Side-chain replacements in a minibinder against a Corynebacterium PRD domain-containing protein

Target sequence: MDFDLPAVEAVAITLHLVNAGLRQGDLTDTYLMTGVFSQLFEIIEQSYGITVPRESVTAARFITHLRYLFVRARQGTQLQEGMVVLNRSLQLEHPEAIACAGRLAAVLSLRLGQPLTDDEVAYLALHIARLVG

Starting binder, 82 residues: NRSAEEVARELIRKALEAADYVDEYLEASKSDDDGDKSFLEFERFVGELIEEAEEFAQSLADENGDPEELVALLRFFADFLF

Backbone model:
Amino acid sequence: MDFDLPAVEAVAITLHLVNAGLRQGDLTDTYLMTGVFSQLFEIIEQSYGITVPRESVTAARFITHLRYLFVRARQGTQLQEGMVVLNRSLQLEHPEAIACAGRLAAVLSLRLGQPLTDDEVAYLALHIARLVG
Amino acid sequence: NRSAEEVARELIRKALEAADYVDEYLEASKSDDDGDKSFLEFERFVGELIEEAEEFAQSLADENGDPEELVALLRFFADFLF
Repeated sequence: MDFDLPAVEAVAITLHLVNAGLRQGDLTDTYLMTGVFSQLFEIIEQSYGITVPRESVTAARFITHLRYLFVRARQGTQLQEGMVVLNRSLQLEHPEAIACAGRLAAVLSLRLGQPLTDDEVAYLALHIARLVG
Repeated sequence: NRSAEEVARELIRKALEAADYVDEYLEASKSDDDGDKSFLEFERFVGELIEEAEEFAQSLADENGDPEELVALLRFFADFLF
């Protein structure tokens, strides 16, 4: 079954809009949330024994997606689709990323005043895998 | 005939490959390199990811899943990529 071309086109348009935002010098907006993001990067660095270049595009994207997570949580719209098979496969393929995501989730849950769903933890794990890969 | 778990594993791998390409595309755009060839390659990677998501959703439907799982998967990966 073909789902359709509009999904591919929508993804491509979204990528161009993201690129336009990066060109405006908005790669990192750390001064409002510096303590939280710095703490999360430190957790990742200690978990993997690495240094994450904070000025990289990959780090900027990670921060952007953390902002998306904050918005979803504040609006009561956390990811909650119950993607059990996907989440289990991620645990098997990237156990270190899932463990690290759990540590980030503990910090984020305190800041948000609510627990993160399993889907949000999986989302974090994918972004951690993206960042350290 | 792949199991839902095998399809999910490949879907995760394809999603991380697509994310690497997005990061490379955005990095090239910072240096003002022409991204036209890169954009065509991006469309190919995204197309492959969508095909794998469709197969995953079909595997879940065969195990009493529903079409809403495909929509949720597409939304999840769009949020992940961008």

The site is mostly helical. The binder's first helix runs past target L86, E93 and R130 toward L15 and V57, its second meets V11 and L15, and its third lies against M83, Y123 and L126. All structures and binding effects here are computed, and experiments would be needed to confirm them. Replacements are always in the binder, and each variant is built on and compared with the current lead, initially the starting design.

V to N at position 22 is predicted to be harmful. The first-helix valine only grazes target L15 and R130, yet with asparagine the binder cannot be placed reliably. Such faint contacts do not explain the loss.

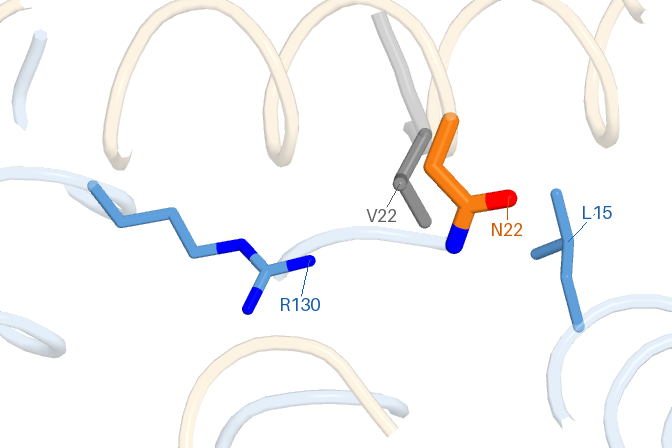
V to N at 22, overlaid on the earlier pose near target L15 and R130, with the old side chain gray, the new one orange and target residues blue. These views use one predicted model apiece and draw its polar contacts as dashes; the description keeps to bonds found in a majority of the models.

Replacing F with G at position 76 is predicted to be very harmful. This third-helix ring rests against target L79, M83, L86, Y123 and L126, and without it no dependable pose emerges. Glycine probably both empties a hydrophobic pocket and loosens the helix.

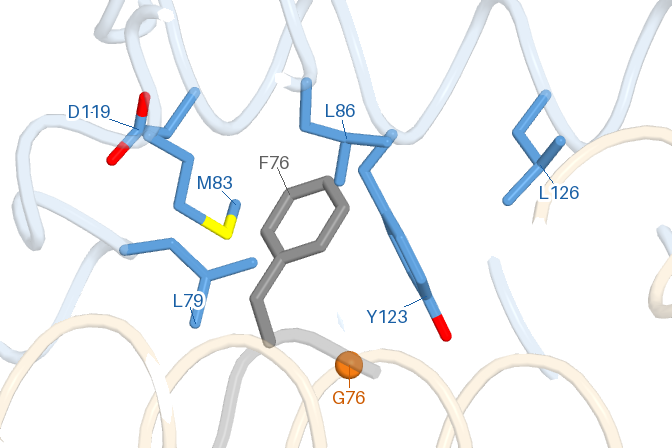
F to G at 76, with target L79, M83, L86, Y123 and L126.

A to V at position 8 is predicted to be helpful and becomes the current lead. Alanine in the first helix reaches only target L86, while valine also meets V85 and S89, plausibly filling spare room. Binder R9 and R13 gain contacts, though binder F56 loses target V85 and L86.

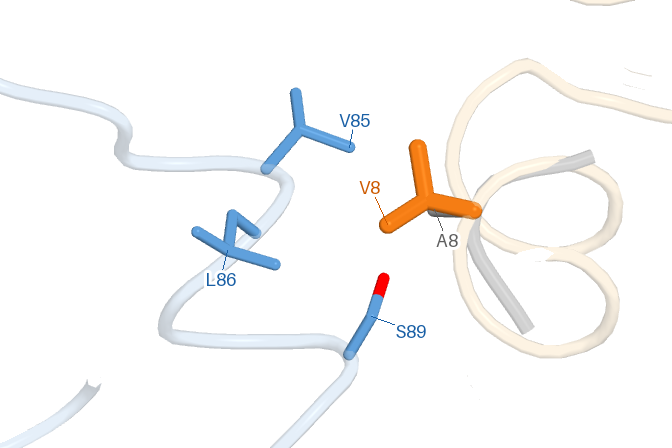
A to V at 8, with target V85, L86 and S89.

Together, L to V at position 16 and F to R at position 77 are predicted to be very harmful, leaving the pose uncertain. The leucine had touched target H94, L126, A129 and R130, and the phenylalanine L126. A shorter side chain or a charge beside this hydrophobic surface could each be responsible.

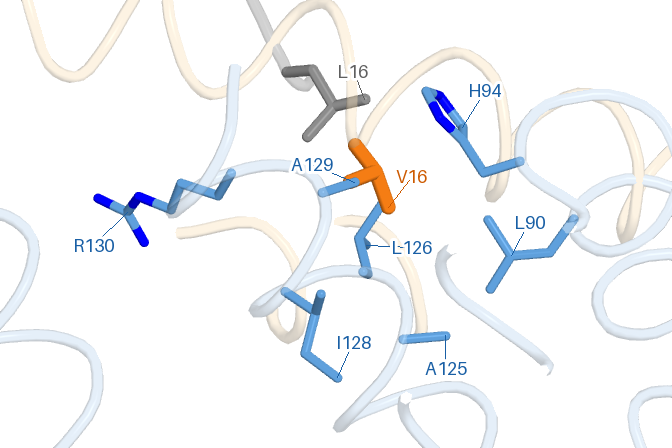
L to V at 16, overlaid on the earlier pose near target H94, L126, A129 and R130.

G to R at position 65, in a loop, is predicted to be helpful and is carried forward. Glycine has no lasting target contact, and arginine only brushes target V85. The pose shifts, however, pairing binder D20 with target R130 and bringing binder L70 against target F3, while binder V22 and Y25 leave target L15. Any benefit may be indirect.

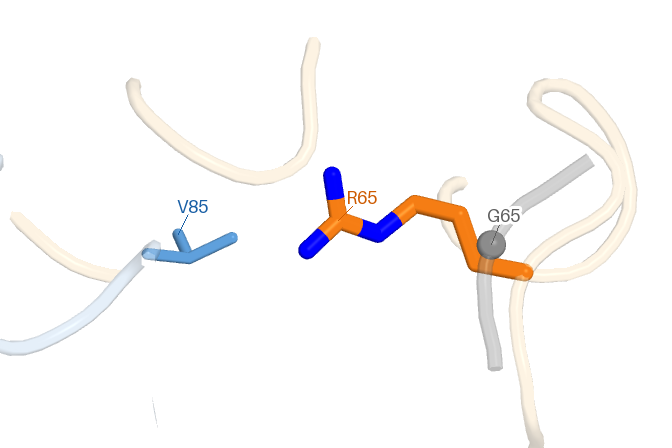
G to R at 65 near target V85, with the old binder overlaid on the new pose.

F to A at position 80 is predicted to be very harmful. The third-helix ring lies against target L126, H127 and R130. A methyl group presumably cannot cover that surface, and the variant has no trustworthy pose.

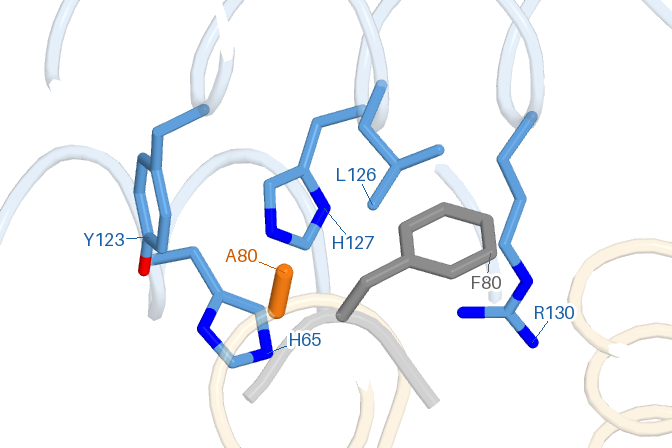
F to A at 80, with target L126, H127 and R130.

On the current lead, V to N at position 22 is predicted to be harmful. Valine has no steady target contact here, and asparagine skims target R61 and R130. The binder shifts and its D20 loses the salt bridge to R130, so the cost may lie in how the helix sits.

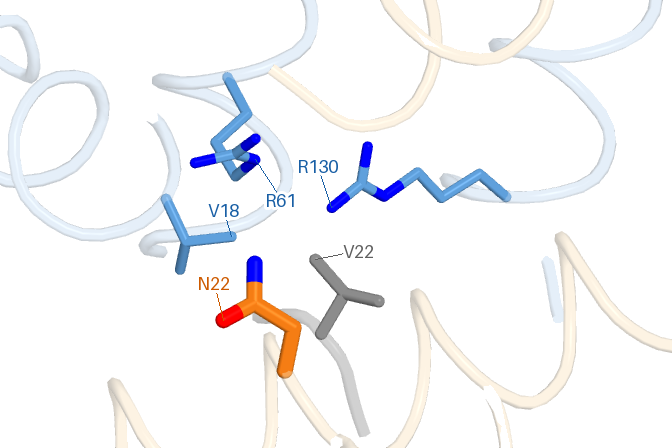
V to N at 22 near target V18, R61 and R130, with the old binder overlaid on the new pose.

The next variant, D to L at position 79, is predicted to be helpful and becomes the current lead. The third-helix aspartate makes only glancing contact with target H65, R72, L79 and Y123, whereas leucine settles against target L22, L79 and Y123. These largely nonpolar neighbours probably suit a hydrocarbon better than a charge.

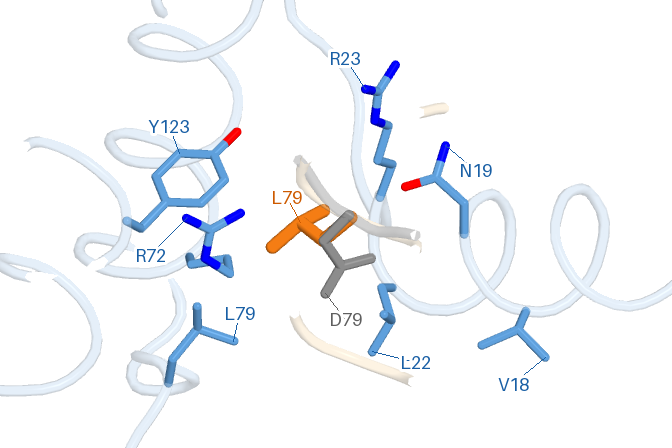
D to L at 79, with target L22, R72, L79 and Y123.

With that leucine in place, F to A at position 80 is predicted to be very harmful. The ring's contacts with target L126, H127 and R130 give way to an unresolved pose, so the neighbouring leucine apparently cannot compensate.

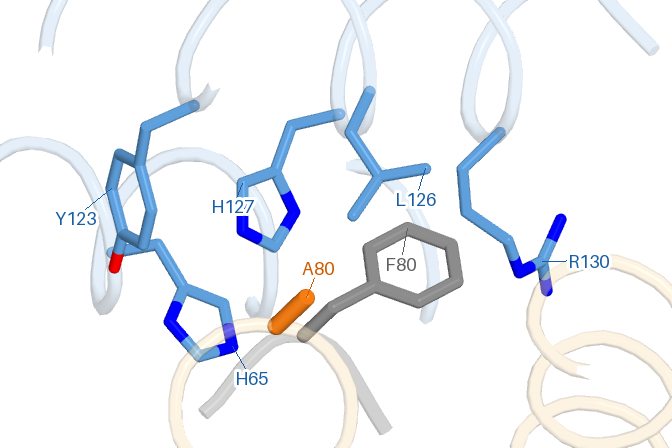
F to A at 80, with target Y123, L126, H127 and R130.

At the binder's final residue, F to Q at position 82 is predicted to be harmful. Phenylalanine contacts target L15 and N19, with backbone hydrogen bonds to N19 and R23. Glutamine makes just a backbone hydrogen bond to target R61, and the pose shifts. Losing the ring's nonpolar surface is a likely cause.

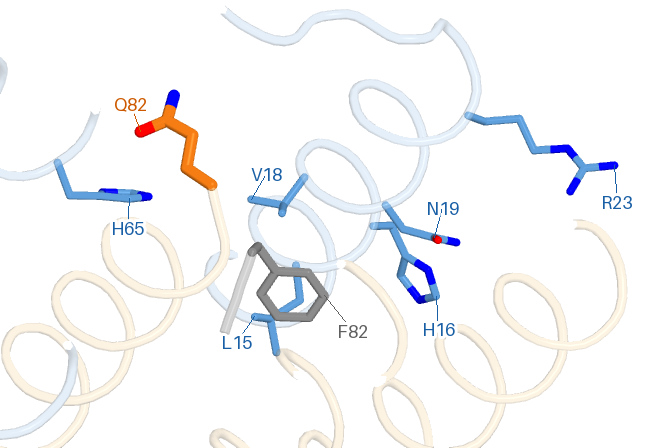
F to Q at 82, with target L15, N19 and R23.

R to K at position 9, combined with R to Q at position 65, is predicted to be very harmful. Lysine keeps the salt bridge to target E93 but loses arginine's contacts with S89 and L92, while glutamine gives up the faint touch on V85. Charge alone may not suffice at position 9, but the two effects cannot be separated.

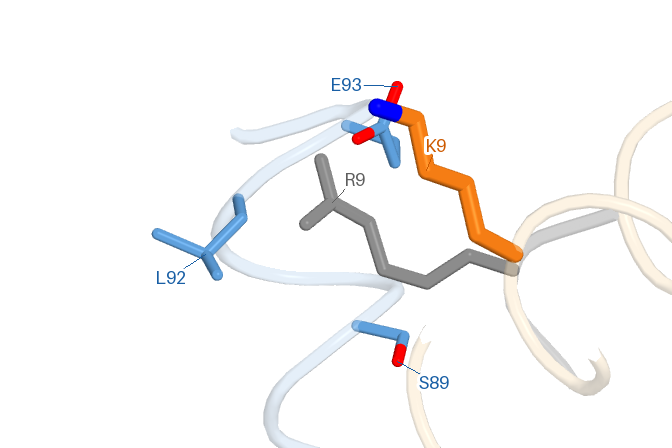
R to K at 9, with target S89, L92 and E93.

R to N at position 13 with L to Y at position 79 is also predicted to be very harmful. The shorter, neutral asparagine loses the salt bridge to target E93. Tyrosine keeps target L22 and L79 but trades Y123 for R72. Either the missing charge or the bulkier ring could account for the result.

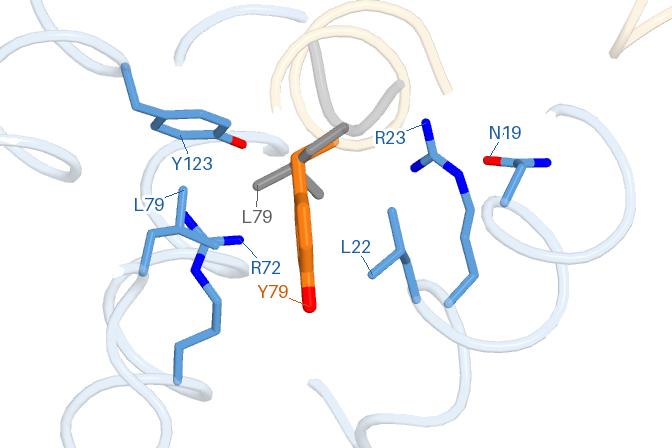
L to Y at 79, with target L22, R72, L79 and Y123.

D to F at position 20 with L to M at position 49 is predicted to be helpful, and both are carried forward. Aspartate's salt bridge to target R130 and leucine's light touch on L15 disappear, and neither new residue contacts the target steadily. Elsewhere, binder V22 regains target L15 and binder D23 hydrogen bonds to target T58. The replaced residues' own contacts do not explain the gain.

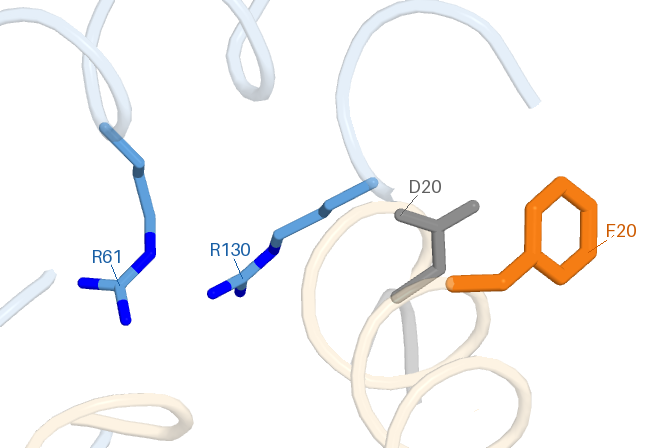
D to F at 20, with target R61 and R130.

In this background, V to N at position 22 is predicted to be harmful. Valine now sits against target L15, while asparagine only grazes R61 and R130. Since asparagine also fares worse where valine has little or no target contact, a nonpolar side chain may help support the binder's own structure.

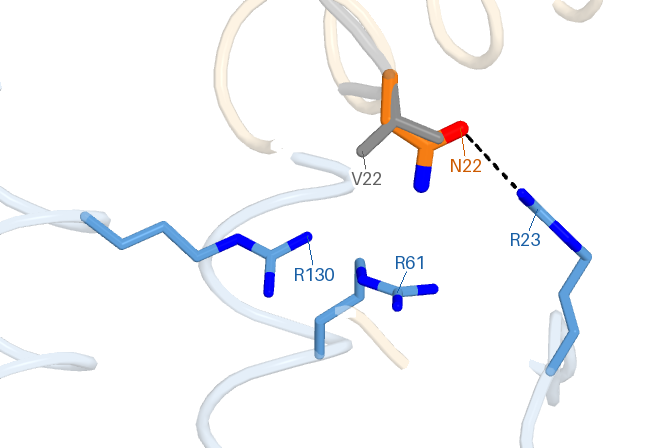
V to N at 22 near target R23, R61 and R130, with the old binder overlaid on the new pose.

E to V at position 5 with A to K at position 78 is predicted to be helpful, giving a new current lead. Valine keeps the backbone hydrogen bond to target S89 and lies against R88 and S89 instead of L92. Neither residue at position 78 holds a target contact. The valine's fit may contribute, but neither replacement is tested alone.

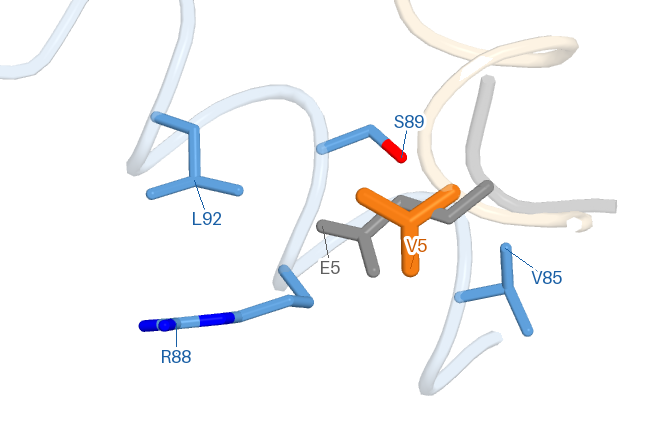
E to V at 5, with target R88, S89 and L92.

R to Y at position 44 together with F to A at position 80 is predicted to be very harmful, and no reliable pose is found. The second-helix arginine has no steady target contact, whereas the phenylalanine covers target L126, H127 and R130. The alanine's earlier results make it the likelier cause.

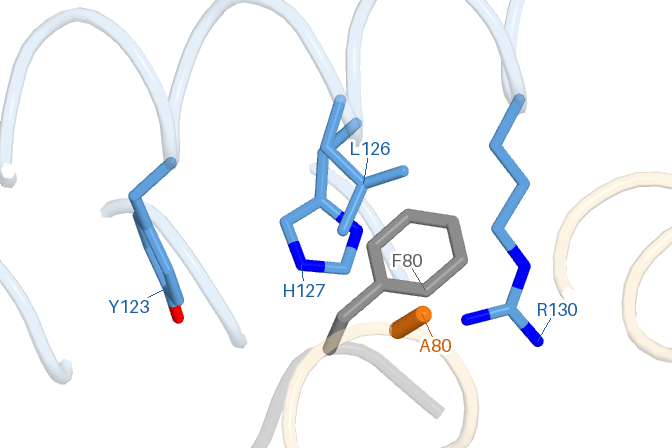
F to A at 80, with target L126, H127 and R130.

The best design overall carries V5, V8, F20, M49, R65, K78 and L79. It is predicted to be far better than the start, with a confidently modelled interface.

Final binder: NRSAVEVVRELIRKALEAAFYVDEYLEASKSDDDGDKSFLEFERFVGEMIEEAEEFAQSLADENRDPEELVALLRFFKLFLF

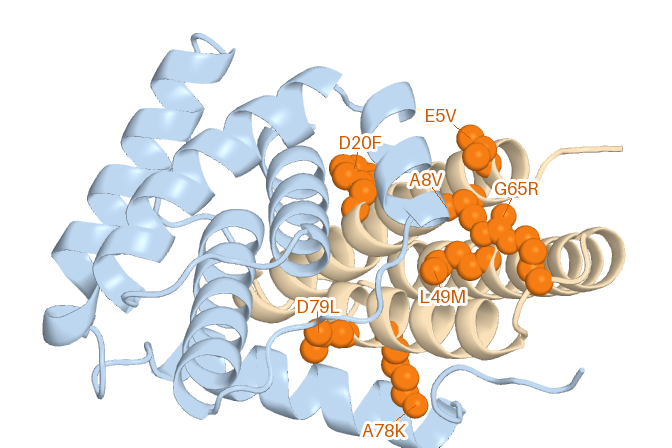
The final complex, with the target pale blue, the binder pale orange and side chains that differ from the start as orange spheres.

For this target, the predictions favor a hydrophobic core on the binder's third helix: large rings at 76 and 80 against target M83, L86, Y123, L126 and H127, and leucine rather than aspartate at 79. They also favor valine over alanine at 8 beside target V85 and L86, valine over asparagine at 22, phenylalanine over glutamine at 82, and arginine over glycine at 65.

Support is less direct, coming from paired replacements, for keeping binder L16 and F77 against target L126, arginines at 9 and 13 opposite target E93, and valine at 5. Not every salt bridge appears necessary, since the one from position 20 is lost in an improved variant. Above all, the predictions argue against shrinking the rings at 76 and 80, and more generally against putting polar side chains in place of the nonpolar ones that line the interface.